Substitutions in a minibinder against a fibronectin type-III domain-containing protein from Verrucomicrobiota

Target sequence: MLDLSISGDQVYVNWGWQGYSAFLDQCELQVDRADSKGFVMLAIDTTPGYTDTQPFPSAPAKWTYQAIYRVADNRVGQWSNAVSIAVGV

Starting binder sequence: GIINVNLGGRNLEIPVKLPGLTEKTINAAIEAAKEALKEEPSASSFKKAVKYLKKAAKKYGLSKKEYKVAYTFLKMLFAFMFANAQ

A model of the two together, with the target as the first chain:
């Protein structure tokens, strides 16, 4: 589900509806920025793709992303596999 | 709450927070989903499910408000069927 890349100085989170937009409303994205806070809310998005605008740290870190679809105010299905990307330096 | 439903030979436990969800709206949505999911969840089968839901809405006497709730729950049924197929 999730694919990550570096676009300029930012992480791009490539997500999509997988052809099932007819019965899905939103995609909830979360990120763990390796700062001992665990996964935190990044966005609730309705259009495929998301640019994480958080500036990279001055030291190398691994940021991990996960997603779940939503219908109305309800998470549906399962969290995606968590996917990580190296950032910083 | 959690709603337990059998669809497509699978048992689903659906955690749901949906105001106005009643036995009537649940039954209408489940009936529509069972008719449509004789094939896999898809945009096409969801379109069929909506047609069946309109019929079930008349059968169960759903108001306009109740139909909207049943429609949303139908979306959730399809979403959970899709996720469990992954």
């Amino acid at each position: 589900m999730l694919d990550l890349s570096i676009s300029g100085d930012q992480v791009y989170v490539n997500w999509g509806w997988q052809g099932y937009s007819a019965f899905l409303d939103q995609c909830e994205l979360q990120v763990d920025r390796a700062d001992s806070k665990g996964f935190v809310m990044l966005a609730i998005d309705t259009t495929p793709g998301y640019t994480d605008t958080q500036p990279f740290p001055s030291a190398p870190a691994k940021w991990t992303y996960q997603a779940i679809y939503r219908v109305a105010d309800n998470r549906v299905g399962q969290w995606s596999n968590a996917v990580s990307i190296a950032v910083g330096v | 709450g959690i709603i337990n439903v059998n669809l497509g030979g699978r048992n689903l436990e659906i955690p749901v927070k949906l105001p106005g969800l009643t036995e009537k709206t649940i039954n209408a949505a489940i009936e529509a989903a069972k008719e449509a999911l004789k094939e896999e969840p898809s945009a096409s089968s969801f379109k069929k499910a909506v047609k069946y839901l309109k019929k079930a809405a008349k059968k169960y006497g759903l108001s306009k408000k109740e139909y909207k709730v049943a429609y949303t729950f139908l979306k959730m049924l399809f979403a959970f069927m899709f996720a469990n197929a992954q």

All structures and binding effects described here were predicted by computation, and none was measured in a laboratory.

Variant 1. M76I replaced a methionine in the binder's third helix that packed against target Val71 and Asn74. With this substitution, the complex was predicted to form much more readily. Ile76 kept those contacts and added target Val76, while binder Ala43 gained contact with target Tyr20 and Phe23. A compact, branched hydrocarbon probably suited this valine-lined patch better than a long, flexible chain. The variant became the current lead.

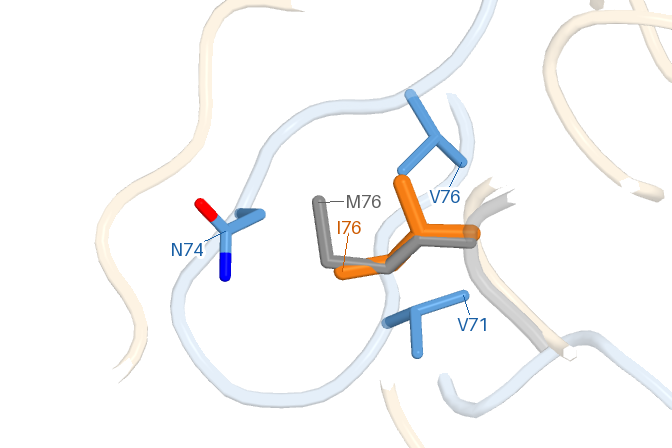
M76I beside target Val71, Asn74 and Val76, with the old side chain gray, the new one orange and target residues blue. Dashes in these pictures mark polar contacts in a single prediction; the text goes by what most predictions agree on, which may be fewer bonds.

Variant 2. F46A+A79V+A85N altered the second helix, third helix and tail. Binder Phe46 had packed against target Ala22 and Phe23, and Ala79 against target Val76. Ala85 had lain against target Ala67, Ile68, Tyr69 and Ser80, with a backbone hydrogen bond to Gln78. The variant was predicted to bind far worse than the current lead. No reliable pose emerged, so lost aromatic packing and crowding at the alanine sites remained only possible explanations.

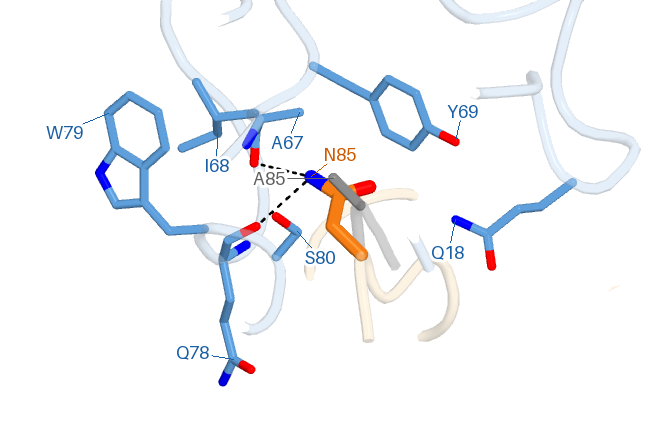
A85N with target Ala67, Ile68, Tyr69, Gln78 and Ser80.

Variant 3. F80Y added a hydroxyl to a third-helix ring that rested on target Val76 and Gly77. The computed verdict was destabilizing for binding. Tyr80 retained the packing and hydrogen-bonded to the backbone of target Arg75, but binder Gln86 lost its backbone bond to target Leu2, and Ala85 left target Ala67. The new bond apparently did not compensate for a loosened tail.

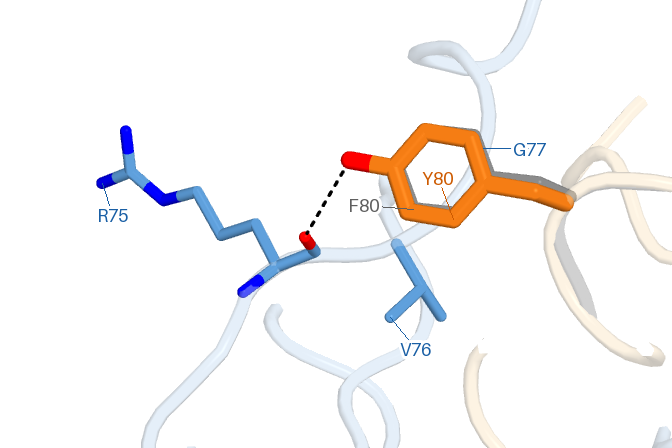
F80Y with target Arg75, Val76 and Gly77.

Variant 4. V16L+T72S+A79L changed binder Val16, in the second strand, which grazed target Asn74; Thr72, in the third helix, which grazed target Val71 and Ala72; and Ala79, which sat against target Val76. The combination was expected to weaken the complex greatly. It gave no dependable pose. Leucine may have been too large for position 79, although its effect was not isolated.

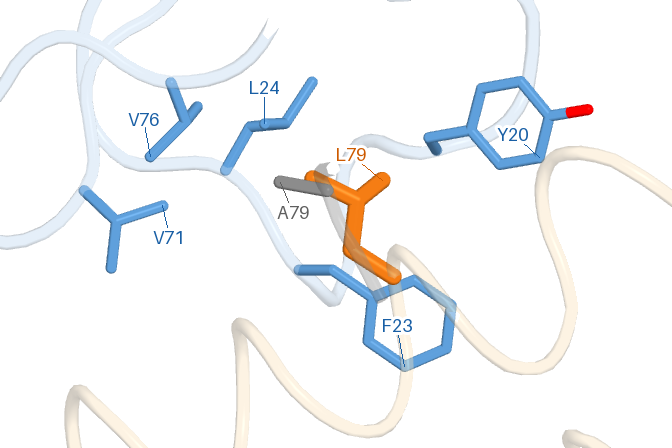
A79L with target Tyr20, Phe23, Leu24, Val71 and Val76.

Variant 5. N27D+F80W+A85N involved binder Asn27, in the first helix and without steady target contact; Phe80, on target Val76 and Gly77; and Ala85, tucked against the target strand bearing Tyr69. The predicted outcome was a loss of binding. Asp27 stayed uninvolved and Trp80 preserved the ring's contacts, but Asn85 held no steady contact, and binder Ile76 lost target Val76. A larger, polar residue may have fitted poorly in the alanine's place.

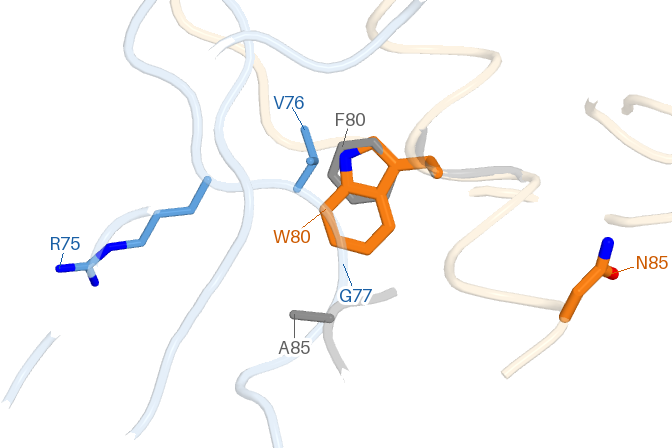
A85N and F80W with target Arg75, Val76 and Gly77, the old binder superimposed on the new pose.

Variant 6. A43T+K75E+A79R replaced binder Ala43, in the second helix against target Tyr20 and Phe23; Lys75, which packed on target Phe23 and Val71 and formed a salt bridge with Asp25; and Ala79, against target Val76. Carrying these, the binder was predicted to be far weaker than the current lead. Its placement was uncertain. Glutamate would plausibly repel target Asp25, while arginine would bring bulk and charge to a nonpolar contact.

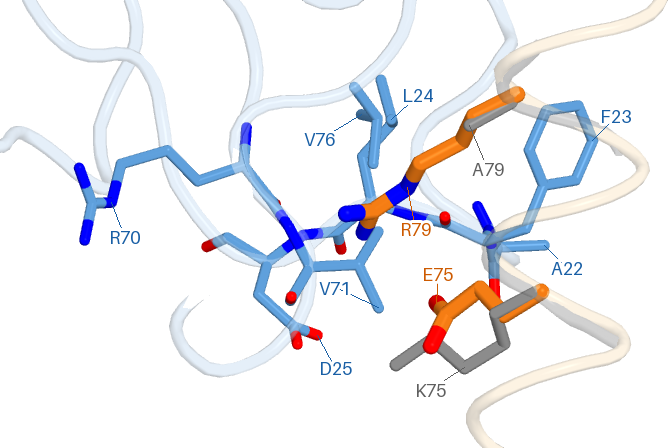
K75E and A79R, superimposed on the earlier design's pose, with target Phe23, Asp25, Val71 and Val76.

Variant 7. K75Y+F80Y+N84Q changed the salt-bridging lysine, the ring on target Val76 and Gly77, and binder Asn84, a tail residue hydrogen-bonded to target Gln18 and Gln78. The modelled complex formed much less readily. Tyr75 still packed against target Phe23 and Val71 but lacked the salt bridge, and Tyr80 only brushed Gly77. Gln84 bonded instead to the backbone of target Trp79. New hydrogen bonds along the tail apparently could not offset the lost charge pairing and packing.

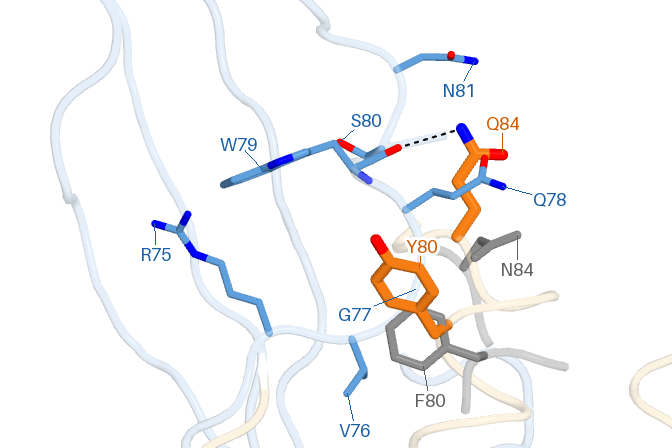
N84Q and F80Y with target Val76, Gly77, Gln78 and Trp79.

Variant 8. A43L+I76T+F82L replaced binder Ala43, which packed on target Tyr20 and Phe23; Phe82, which lightly touched the same rings; and Ile76, on target Val71, Asn74 and Val76. This variant was predicted to bind far worse. Leu82 packed on both rings and made a backbone hydrogen bond to Tyr20, but Leu43 lost Tyr20 and Thr76 only skimmed the valines. Threonine, though branched, probably offered too little nonpolar surface.

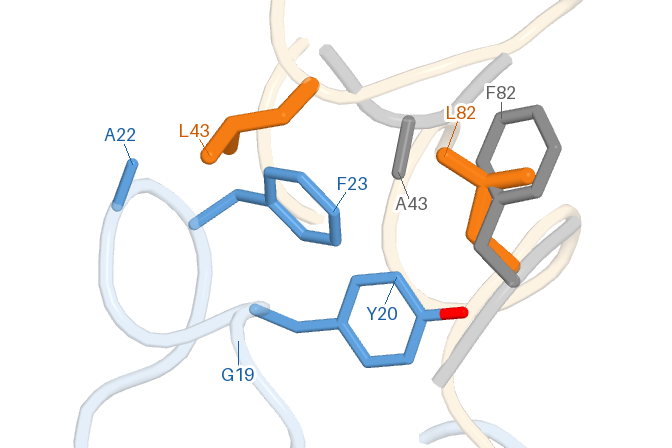
A43L and F82L with target Tyr20, Ala22 and Phe23.

Variant 9. G8V+F80H+N84P changed binder Gly8, a loop residue without steady target contact; Phe80, on target Val76 and Gly77; and Asn84, bonded to target Gln18 and Gln78. The set was computed to be stabilizing for binding. Val8 made no steady contact, His80 packed on Val76 and hydrogen-bonded to the Gly77 backbone, and Pro84 packed on target Tyr20. Binder Ala85 now engaged Gln18 and Gln78. Histidine's small polar ring may have suited the exposed backbone, and proline may have stiffened the tail, but their contributions were not separated. This variant became the current lead.

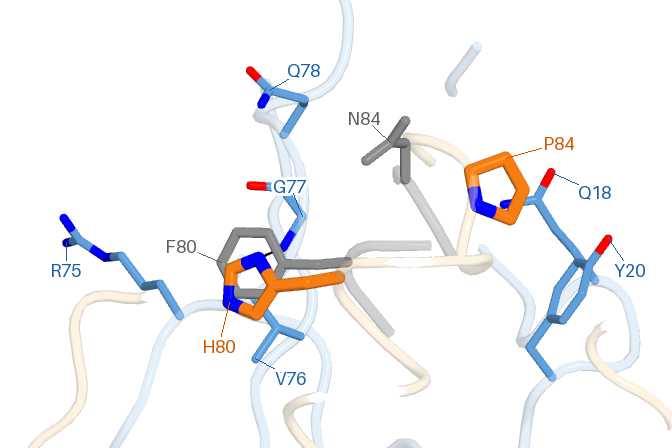
N84P and F80H with target Gln18, Tyr20, Val76, Gly77 and Gln78.

Variant 10. I76M restored methionine where isoleucine packed against target Val71, Asn74 and Val76. The reversal was expected to weaken the complex. Met76 reached the same residues, but binder Gln86 lost its contact with target Ala67 and its hydrogen bond to Tyr69. The local contacts did not explain the difference, which may have reflected isoleucine's more restrained shape.

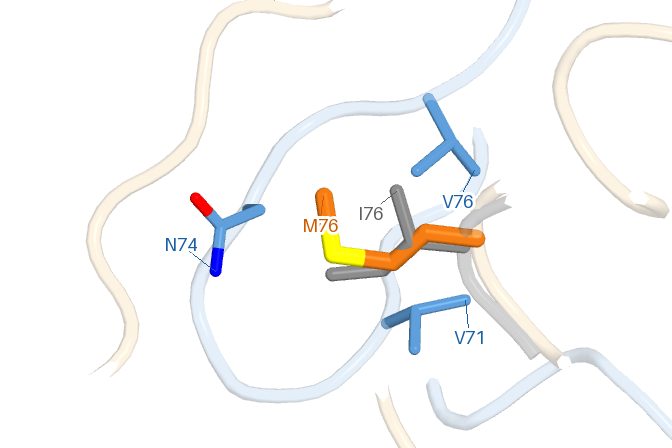
I76M with target Val71, Asn74 and Val76.

Variant 11. K17H+P84D+A85N altered binder Lys17, a loop residue whose backbone bonded to target Asn74; Pro84, on target Tyr20; and Ala85, against target Gln18 and Gln78. The outcome was a large predicted loss of binding. His17 preserved the bond, which needed no particular side chain, but neither Asp84 nor Asn85 kept steady contact. These polar residues may have favored solvent over the target surface.

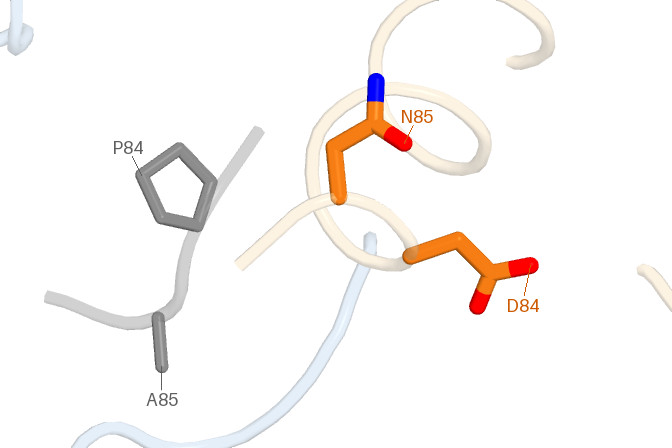
A85N and P84D, with the old binder superimposed on the new pose and no target residue near enough to draw.

Variant 12. K75P+A79I+A85F replaced the lysine paired with target Asp25, the alanine on target Val76 and the alanine beside target Gln18 and Gln78. So modified, the binder was modelled as much weaker than the current lead. No trustworthy pose was found. Proline removed the positive charge and could have distorted the third helix, while the bulkier residues may have lacked room.

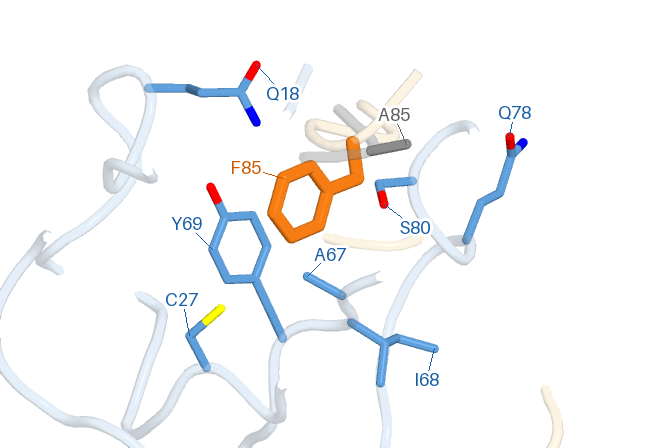
A85F with target Gln18, Ala67, Tyr69, Gln78 and Ser80.

Variant 13. F78L exchanged a third-helix ring that packed against target Phe23. With leucine there, the complex was predicted to form less readily. Leu78 still touched Phe23, and binder Pro84 gained contact with target Gln18. The broader aromatic surface of phenylalanine probably matched the target ring better.

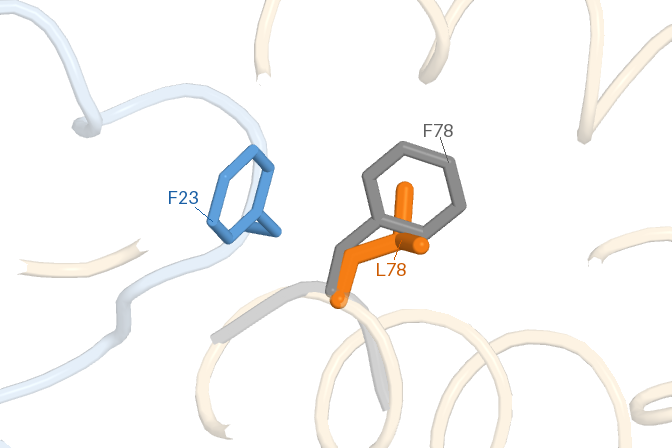
F78L with target Phe23.

Variant 14. I76Q put a polar amide in place of the isoleucine on target Val71, Asn74 and Val76. The variant bound far worse in the prediction. Gln76 touched the valines and hydrogen-bonded to the Val71 backbone but lost Asn74, and binder Ala85 lost its bond to target Gln18. The new bond probably did not repay the cost of stripping water from an amide in a nonpolar patch.

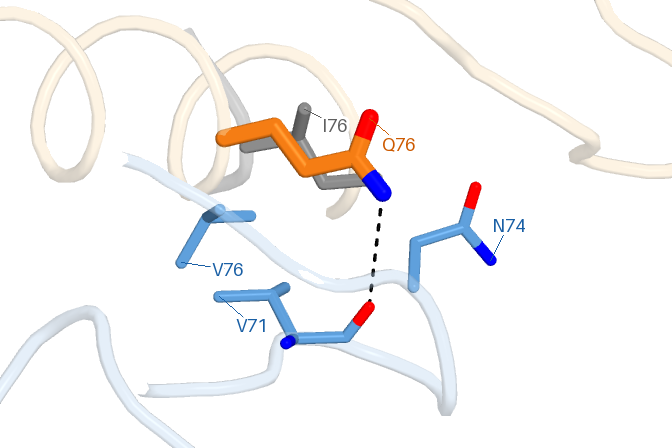
I76Q with target Val71, Asn74 and Val76.

Variant 15. K17R+F46D+A83F changed binder Lys17, bonded through its backbone to target Asn74; Phe46, on target Ala22 and Phe23; and Ala83, in the tail against target Leu24. The computed effect was strongly destabilizing. Arg17 kept the bond and Phe83 added target Tyr20, but Asp46 lost Ala22, and binder Ala85 left target Gln18 and Gln78. A carboxylate beside Phe23 and a displaced tail were both plausible causes.

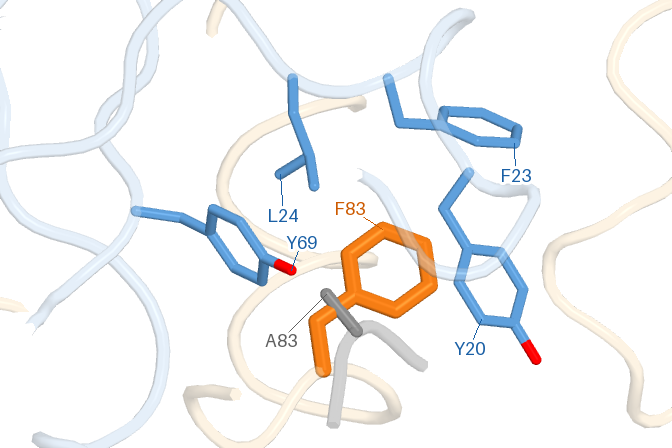
A83F with target Tyr20, Phe23, Leu24 and Tyr69.

Variant 16. H80Y+P84N+A85D replaced binder His80, on target Val76 and bonded to Gly77; Pro84, on target Tyr20; and Ala85, against target Gln18 and Gln78. These substitutions were expected to weaken the complex markedly. Tyr80 packed without the hydrogen bond, Asn84 and Asp85 made only glancing contacts, and binder Gln86 lost its hold on target Leu2, Trp15 and Gly16. Loosening of the tail probably contributed.

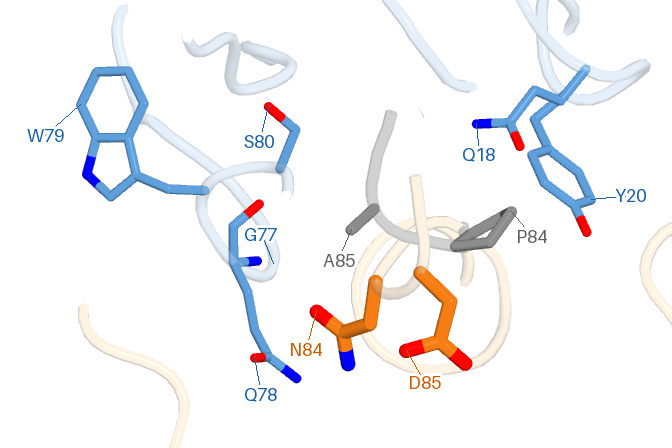
A85D and P84N with target Gln18, Tyr20, Gly77 and Gln78.

Variant 17. I76F+H80F+P84A changed the isoleucine on target Val71, Asn74 and Val76, the histidine bonded to target Gly77 and the proline on target Tyr20. The predicted result was a large loss of binding. Phe76 kept the same neighbors, but Phe80 lacked the hydrogen bond and Ala84 had no steady contact. The pose shifted, separating binder Lys17 from target Asn74 and Ala43 from target Tyr20 and Phe23. The larger ring at position 76 may have pushed the binder out of place.

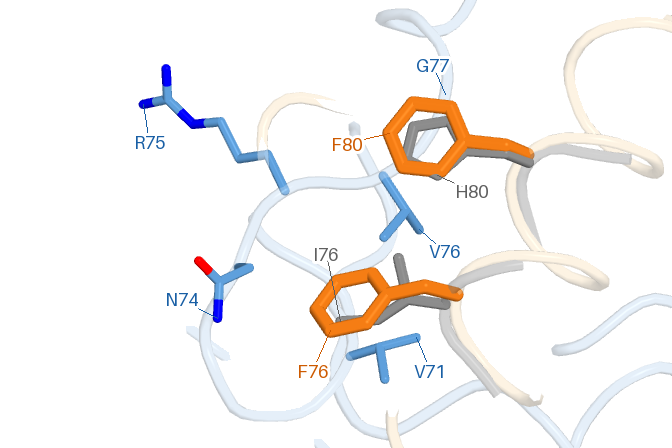
I76F and H80F with target Val71, Asn74, Val76 and Gly77.

The best design overall was variant 9, which carried G8V+M76I+F80H+N84P. It had a confidently modelled interface and was predicted to bind far better than the starting binder.

Final binder sequence: GIINVNLVGRNLEIPVKLPGLTEKTINAAIEAAKEALKEEPSASSFKKAVKYLKKAAKKYGLSKKEYKVAYTFLKILFAHMFAPAQ

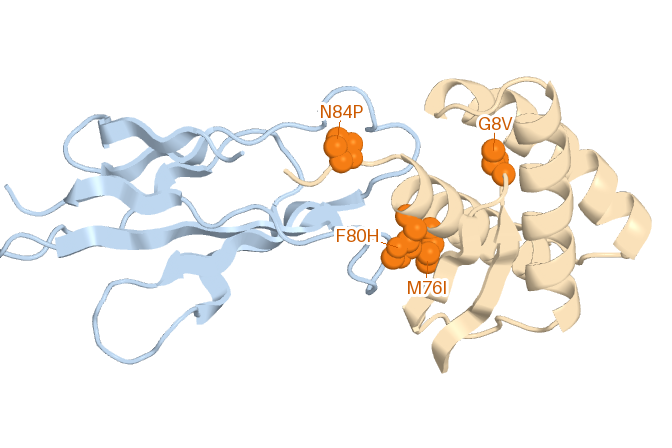
The final complex, with the target pale blue, the binder pale orange and side chains that differ from the start as orange spheres.

The predictions favored a closely fitted, largely nonpolar interface. The firmest evidence, from single substitutions, was for isoleucine at binder position 76 against target Val71 and Val76, in preference to methionine or glutamine, and for phenylalanine over leucine at 78 against target Phe23. Evidence from combined substitutions supported a positive Lys75 opposite target Asp25, an aromatic Phe46 on target Ala22 and Phe23, and small alanines at 43, 79, 83 and 85. His80 and Pro84 were favored as part of one set, meeting target Gly77 and Tyr20 respectively. The best design also anchored the Lys17 backbone to target Asn74 and seated Gln86 against target Leu2, Trp15 and Tyr69.

The predictions argued against enlarging the interface alanines, placing polar or charged groups on the nonpolar patches, removing the charge at 75 and using tyrosine at 80. An added hydrogen bond was generally a poor trade when packing or the tail's anchorage was lost with it.